Minibinder design against a bacterial BON domain-containing protein

A tryptophan near the target's N terminus was the most distinctive residue of the site. It lay on a helix rich in lysine, beside loops bearing a second tryptophan, a proline and a methionine. The target was a bacterial BON domain-containing protein, and the binder was a 75-residue minibinder with two helices. All structures and binding outcomes here were computer predictions, not measurements.

Target sequence: MGMESWKVNSKVKIILNRNWINVPGLLVNTVKDTVCIKGDLAFMGDKVDGHNELAVSSQLRKVEREILALRDIRHVDWRITGWQKKKNRWERKGFKPSGSEEKKKE

Starting binder: DDDDDDDLEELERRFFRASDALFSEFLKRMDELEERAKRSGDRDEAEREFHREYEKAQQKFYSLHRKYLKAKKKQ

Computed backbone of the complex, before any changes:
């Protein structure tokens, strides 16, 4: 493990903390140009409503954008228990009627 | 009632500010380590010092978080 990976992991943890995400429940590991974030997602305090998919999605998109701004990082691999990323949105895993999504005709 | 809400908000603000100051200082130390490593050429020593400083920062952060939780529980 090189100094560059430790430095990236530290910066990612700082980004998570500044966005009110509980870091101790997460594992952050960087290999080459990819940051992997694994574990249980929880928020510190009351700034982000963890039951609101839109609020969580907005916060995680901000975090991802900040991580992708780090030098030499091109991908973020999210392995958050109970959540999945679809297109540009984060959703809880589980049954959801697919008919609510409007298809684009262009 | 309003005093209780203000106390909790202030406690959270103090935790955030202390946490932000901790990580800002850590990043400054990391920049200093990188400059010394460039000058000395000893990257192995710099990596050991980086690892030590990172672990210290994590321990301080976890300590701040535990203090915040204890204080919040008293409210």
């Amino acid at each position: 493990m090189g100094m560059e990976s430790w430095k990236v992991n530290s910066k990612v943890k700082i980004i998570l903390n500044r966005n009110w995400i509980n870091v101790p429940g997460l594992l952050v590991n960087t290999v080459k140009d990819t940051v992997c974030i694994k574990g249980d997602l929880a928020f510190m305090g009351d700034k982000v409503d963890g039951h609101n998919e839109l609020a969580v999605s907005s916060q995680l998109r901000k975090v991802e954008r900040e991580i992708l701004a780090l030098r030499d990082i091109r991908h973020v691999d999210w392995r958050i228990t109970g959540w999945q990323k679809k297109k540009n949105r984060w959703e809880r895993k589980g049954f959801k009627p697919s008919g609510s999504e409007e298809k684009k005709k262009e | 009632d309003d005093d209780d809400d203000d106390d909790l908000e202030e406690l959270e603000r103090r935790f955030f500010r202390a946490s932000d100051a901790l990580f800002s200082e850590f990043l400054k130390r990391m920049d200093e380590l990188e400059e010394r490593a460039k000058r000395s050429g000893d990257r192995d020593e710099a990596e050991r010092e980086f690892h030590r400083e990172y672990e210290k920062a994590q321990q301080k952060f976890y300590s701040l978080h535990r203090k915040y939780l204890k204080a919040k529980k008293k409210q």

The starting binder could not be placed reliably on the target. Each round introduced mutations into the best binder so far, called the parent sequence, and was judged against it.

Round 1 tried E34K+F61W, and the predicted effect was negative. The mutations reversed a charge on binder helix 1 and enlarged an aromatic side chain on helix 2. Neither variant nor parent had a dependable pose, so contacts offered no explanation.

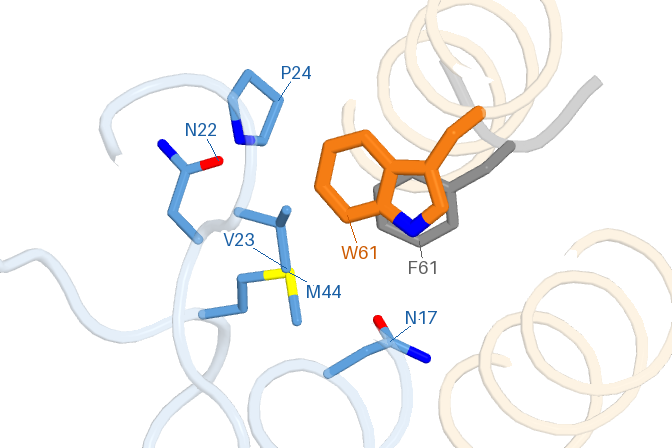
F61W near target N17, N22, V23, P24 and M44, with the old side chain in gray, the new one in orange and target residues in blue. Here and below, any dashes link polar atoms that lie close in one sampled model; the text counts only contacts that most of the models share.

Round 2 made R43K+F50A, both on helix 2, for a large predicted gain. A pose emerged in which binder A50 packed against target W6, while binder K43 only grazed target E4. Trading a phenyl ring for a methyl group plausibly made room for the tryptophan, although this round could not separate the two mutations. The variant became the parent sequence.

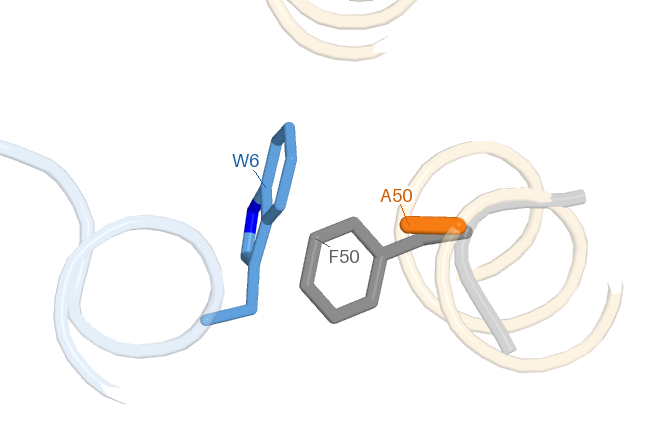
F50A beside target W6, with the old binder laid onto the new pose.

In round 3, F26H was predicted to stabilize the complex. The phenylalanine on helix 1 had packed against target S10 and I14, whereas the histidine formed a hydrogen bond to S10. A ring with polar nitrogens probably suited the serine hydroxyl better than a purely hydrophobic one. F26H was carried forward into the parent sequence.

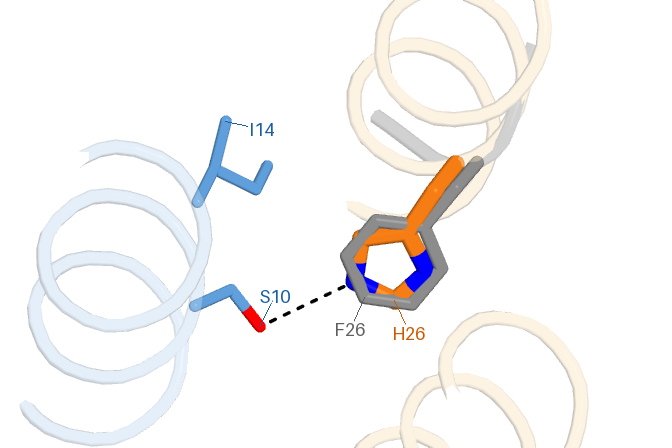
F26H with target S10 and I14.

Round 4 combined F16Y+L33I+K72S, which the calculation disfavored. On helix 1, binder F16 had packed against target W20, but the tyrosine merely brushed W20 and K47. Binder I33 reached target W6, where the leucine had made no lasting contact, and position 72 on helix 2 stayed clear of the target. The pose shifted, bringing binder F23 against target R18 and binder Y62 against target M44. The added packing did not translate into a better prediction, and the parent was kept.

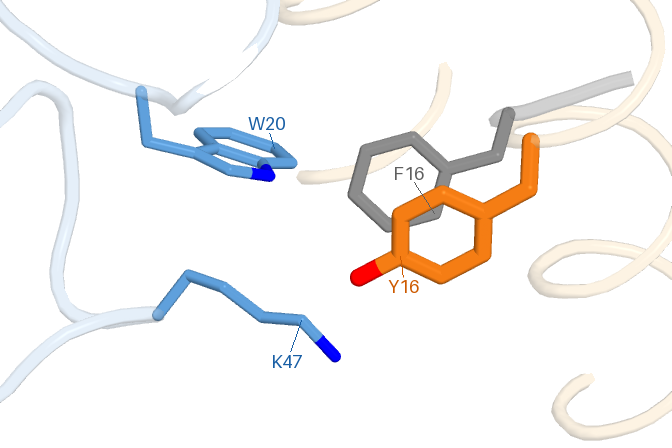
F16Y near target W20 and K47, with the old binder laid onto the new pose.

D31E+E34A+E47F followed in round 5 and was predicted to destabilize the complex severely. In the parent, binder D31 and E34 on helix 1 formed salt bridges with target K7, and binder E47 on helix 2 packed against target W6. The variant had no reliable pose. Removing one carboxylate and lengthening the other may have upset the pairing with the lysine, or the phenylalanine may have crowded the tryptophan.

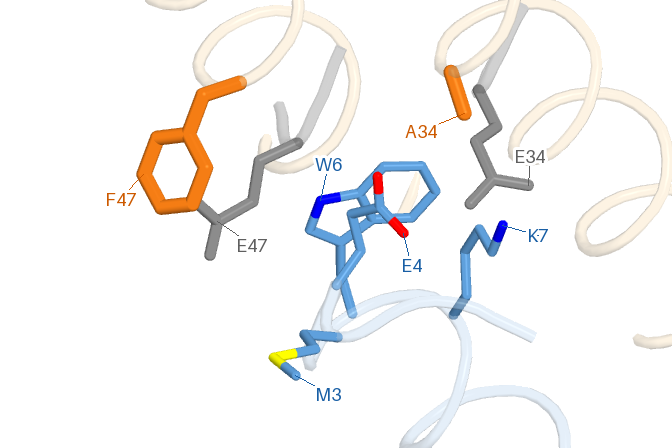
E34A and E47F near target M3, E4, W6 and K7.

Round 6 tested E12Y+Y54H and gave a large predicted loss. Position 12 on helix 1 packed against target W20 with either side chain. On helix 2, binder Y54 had lightly touched target S10 and K13, whereas the histidine lay against target W6. Binder L27 picked up target K7 and S10, but binder F61 lost target N17. Giving up a negative charge beside a largely basic site was one possible cost.

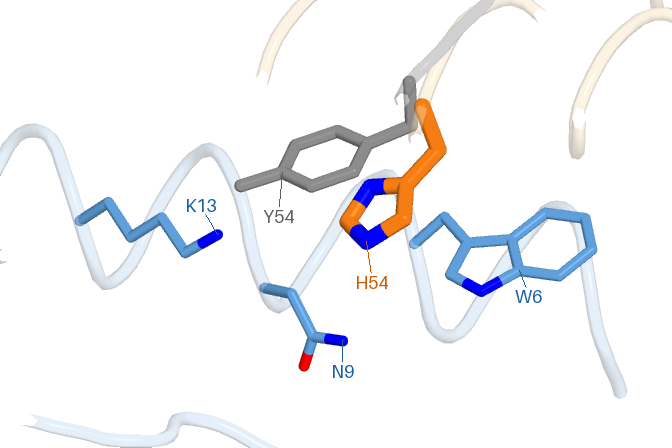
Y54H with target W6, N9 and K13, the old binder laid onto the new pose.

For round 7, the mutations were D7K+F61H+H65F, and they were predicted to be harmful. Position 7 on binder helix 1 had no stable contact before or after. On helix 2, position 61 moved from target N17 to V23 and P24, and position 65 exchanged a glancing touch on target M44 for packing on N22 and P24. Binder F15 and L27 gained packing on target P24 and K7, respectively, and binder F16 gained a backbone hydrogen bond to target N17. These contacts did not explain the decline, though the added positive charge may have suited the basic site poorly.

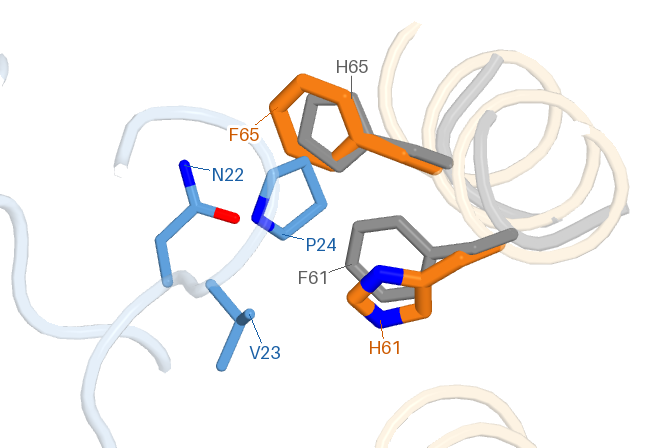
H65F and F61H with target N22, V23 and P24, the old binder laid onto the new pose.

Round 8 introduced M30T+E47Y, with a strongly negative predicted effect. Binder M30 on helix 1 had lain across target W6 and K7. The shorter threonine touched target M3 and K7 but no longer W6, while binder Y47 on helix 2 spread over target G2, M3 and W6. Binder L27 gained target K7, and binder F61 again lost target N17. A flexible methionine probably covered the tryptophan better than a small, branched side chain, but the tyrosine could also have been responsible.

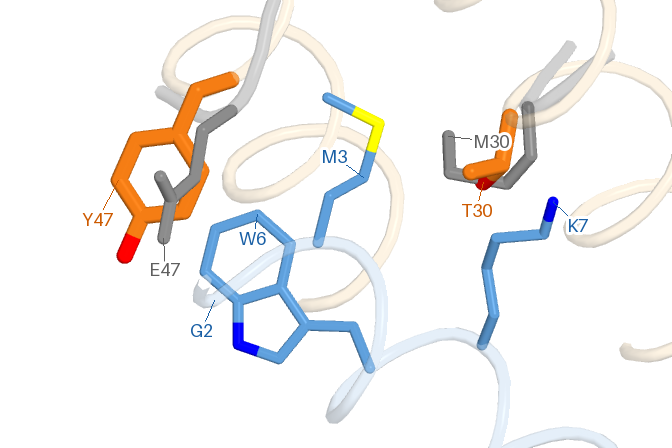
E47Y and M30T with target G2, M3, W6 and K7, the old binder laid onto the new pose.

In round 9, L33Y+E34D+Y54K was heavily disfavored by the calculation. No trustworthy pose remained. On helix 1, a bulky ring replaced a leucine with no regular contact, and the acid that had paired with target K7 was shortened. On helix 2, lysine took a position bordering target S10 and K13, where like charges could have repelled each other.

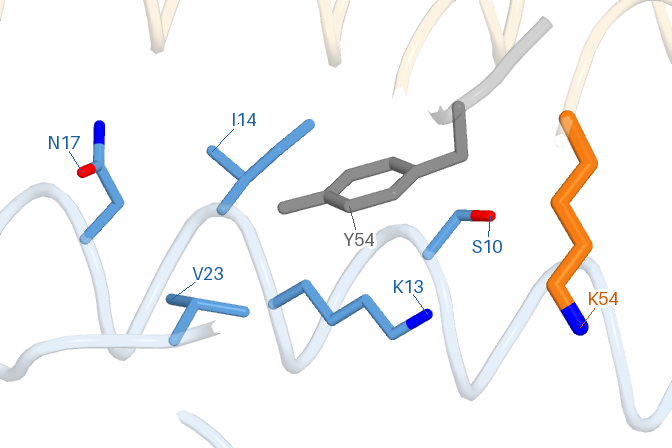
Y54K near target S10, K13, I14, N17 and V23.

Round 10 changed helix 2 with Y54N+Q58W+Y62M, and the result was a predicted loss. Binder N54 only skimmed target W6 and S10, much as the tyrosine had skimmed S10 and K13. Binder W58 packed on target K13, V23 and P24, where the glutamine had made no steady contact, and position 62 stayed on P24. Binder L27 gained target S10, but binder F16 and F61 lost target W20 and N17, respectively. The large new ring may have gained its packing at the expense of other contacts.

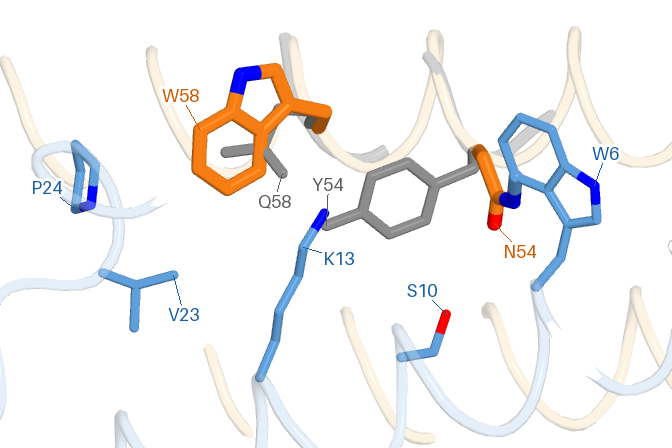
Y54N and Q58W with target W6, S10, K13, V23 and P24, the old binder laid onto the new pose.

Round 11 tried H65K alone, which was predicted to be very harmful. The histidine on helix 2 had just reached target M44. The lysine hydrogen-bonded to both the side chain and the backbone of target N17, and packed on target W20 and M44. The richer contacts did not account for the outcome. One possibility was that they failed to repay the cost of partly burying a charge among hydrophobic residues.

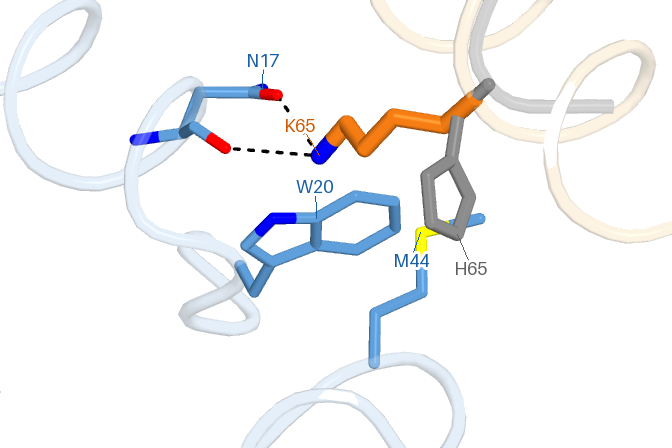
H65K with target N17, W20 and M44, the old binder laid onto the new pose.

A50E+Q58V, both on helix 2, came in round 12 and produced a steep predicted loss. The binder no longer settled into a clear pose. Binder A50 had packed on target W6, while binder Q58 had no consistent partner. Both phenylalanine and glutamate at position 50 had now appeared in designs without a reliable pose, suggesting that the tryptophan needed a small neighbor. Valine's weak helix propensity may also have contributed.

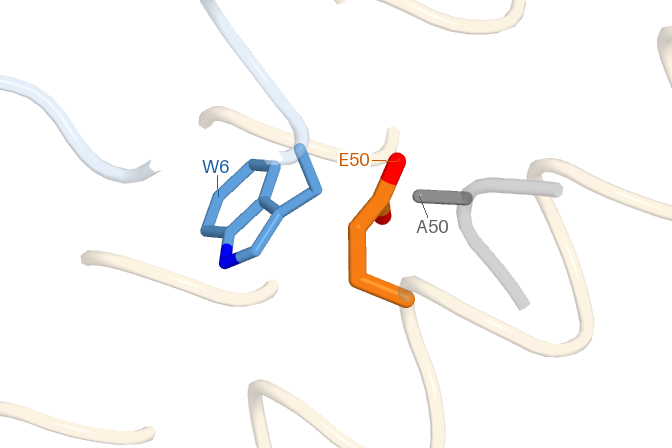
A50E beside target W6.

In round 13, E12Y+K43R was predicted to destabilize the complex greatly. Binder Y12 on helix 1 kept the glutamate's packing on target W20. Binder R43 on helix 2 formed a salt bridge with target E4, which the lysine had not steadily contacted in this parent. The contacts gave no reason for the loss. E12Y had now appeared in two strongly disfavored variants, which cast suspicion on it without isolating it.

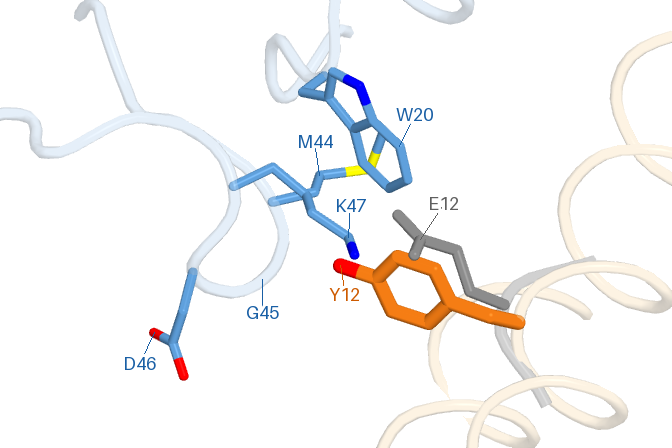
E12Y with target W20, M44, G45, D46 and K47, the old binder laid onto the new pose.

Round 14 made the single mutation Y68N, and the predicted effect was sharply negative. Binder Y68 on helix 2 had no persistent target contact, yet the variant lacked a dependable pose. The tyrosine may have supported the binder's own fold, a role that the smaller asparagine, a poor helix former, could not fill.

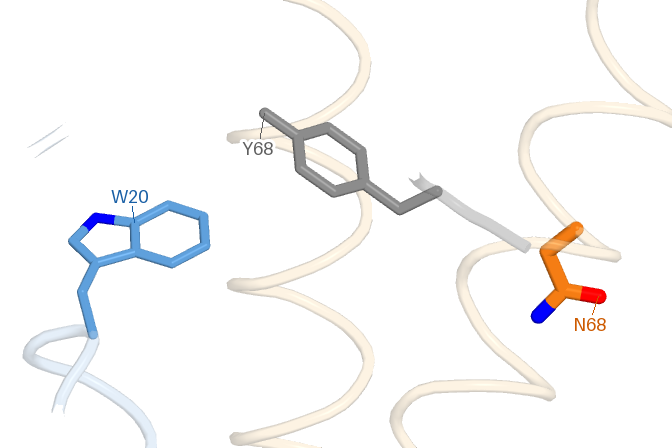
Y68N near target W20, with the variant laid onto the earlier design's pose.

Round 15 paired L27Y+K72W, which the calculation strongly disfavored. Binder L27 on helix 1 had packed against target K11 and I14, while binder K72 on helix 2 had no regular contact. The variant could not be placed with confidence. Leucine suited the isoleucine and the aliphatic stem of the lysine, and a rigid ring may have been too large there.

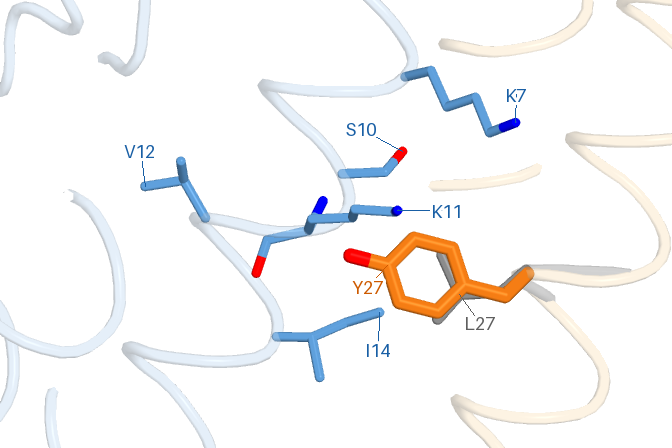
L27Y near target K7, S10, K11, V12 and I14, with the variant laid onto the earlier design's pose.

With L27F+Y54K+F61L, round 16 brought a large predicted loss. The pose was again unresolved. The mutations put another ring at the helix 1 position facing target K11 and I14, restored the lysine on helix 2 near target K13, and shrank the helix 2 side chain that had packed on target N17. The outcome fitted the earlier concerns about crowding and charge, but could not distinguish between them.

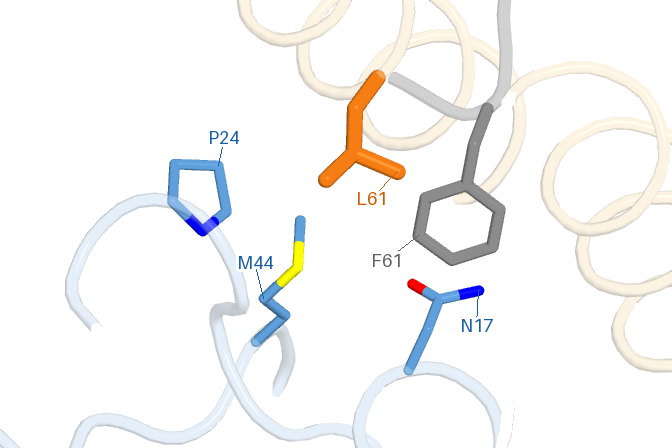
F61L near target N17, P24 and M44.

Round 17 altered helix 1 with F15Y+M30Q and was predicted to be harmful. Binder F15 had lacked a steady contact, whereas the tyrosine hydrogen-bonded to target N17 and packed on N17 and M44. Binder Q30 kept target K7 but lost W6, and binder L27 lost target I14. As with threonine, a polar replacement for M30 gave up contact with the tryptophan, which may have outweighed the new hydrogen bond.

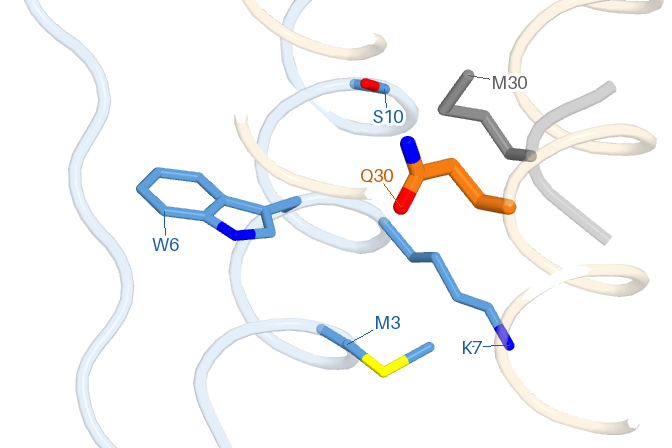
M30Q with target M3, W6, K7 and S10.

Round 18 tested F16I+A37M+Y54N and was predicted to stabilize the complex greatly. On helix 1, binder I16 gave up the phenylalanine's packing on target W20, while binder M37 reached target E4, which the alanine had not steadily touched. On helix 2, binder N54 replaced the tyrosine's faint contacts with a hydrogen bond to target S10. Binder F23 gained packing on target R18, and binder Y62 formed hydrogen bonds to target N17 and the backbone of V23. A compact amide may have let the helices seat better, but Y54N had also been part of the loss in round 10, so the credit belonged to the combination. All three mutations were kept.

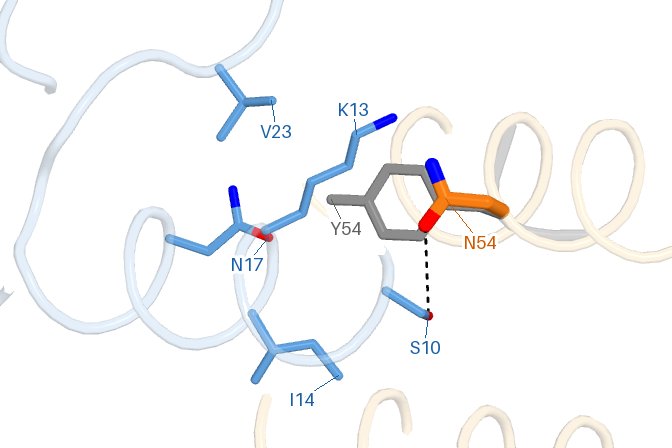
Y54N with target S10, K13, I14, N17 and V23.

That variant was the best overall. It carried F16I+F26H+A37M+R43K+F50A+Y54N and had a confidently modelled interface, with a large predicted gain over the start.

Final binder: DDDDDDDLEELERRFIRASDALFSEHLKRMDELEERMKRSGDKDEAEREAHRENEKAQQKFYSLHRKYLKAKKKQ

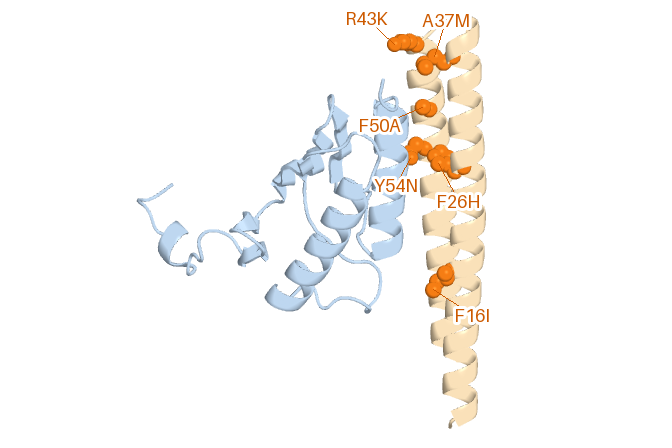
The final complex, with the target in pale blue, the binder in pale orange and side chains that differ from the start as orange spheres.

Against this target, the predictions favored a close fit around target W6, with a small alanine at binder position 50, methionine at 30, and further packing from binder L33 and E47. Target S10 was best served by neutral hydrogen-bonding partners, binder H26 and N54, of which only the histidine was tested alone. Binder F23 and L27 supplied hydrophobic cover for target I14. Toward the loops, binder Q58 and Y62 hydrogen-bonded to target N17, binder F61, Y62 and H65 packed on target M44, and binder F15 lay against target W20.

The favored design also matched the charges around the site. Binder D31 and E34 paired with target K7, binder D20 with target R18, binder E12 with target K47, and binder K72 with target D46.

The predictions argued against lysine at binder position 65 and against replacing Y68 with asparagine, even though that tyrosine made no steady target contact. With less certainty, because other mutations came along, they disfavored larger side chains at binder position 50, rings at 12, 27 and 47, polar residues at 30, lysine at 54 and changes to the acids facing target K7. Extra contacts alone were a poor guide to predicted binding.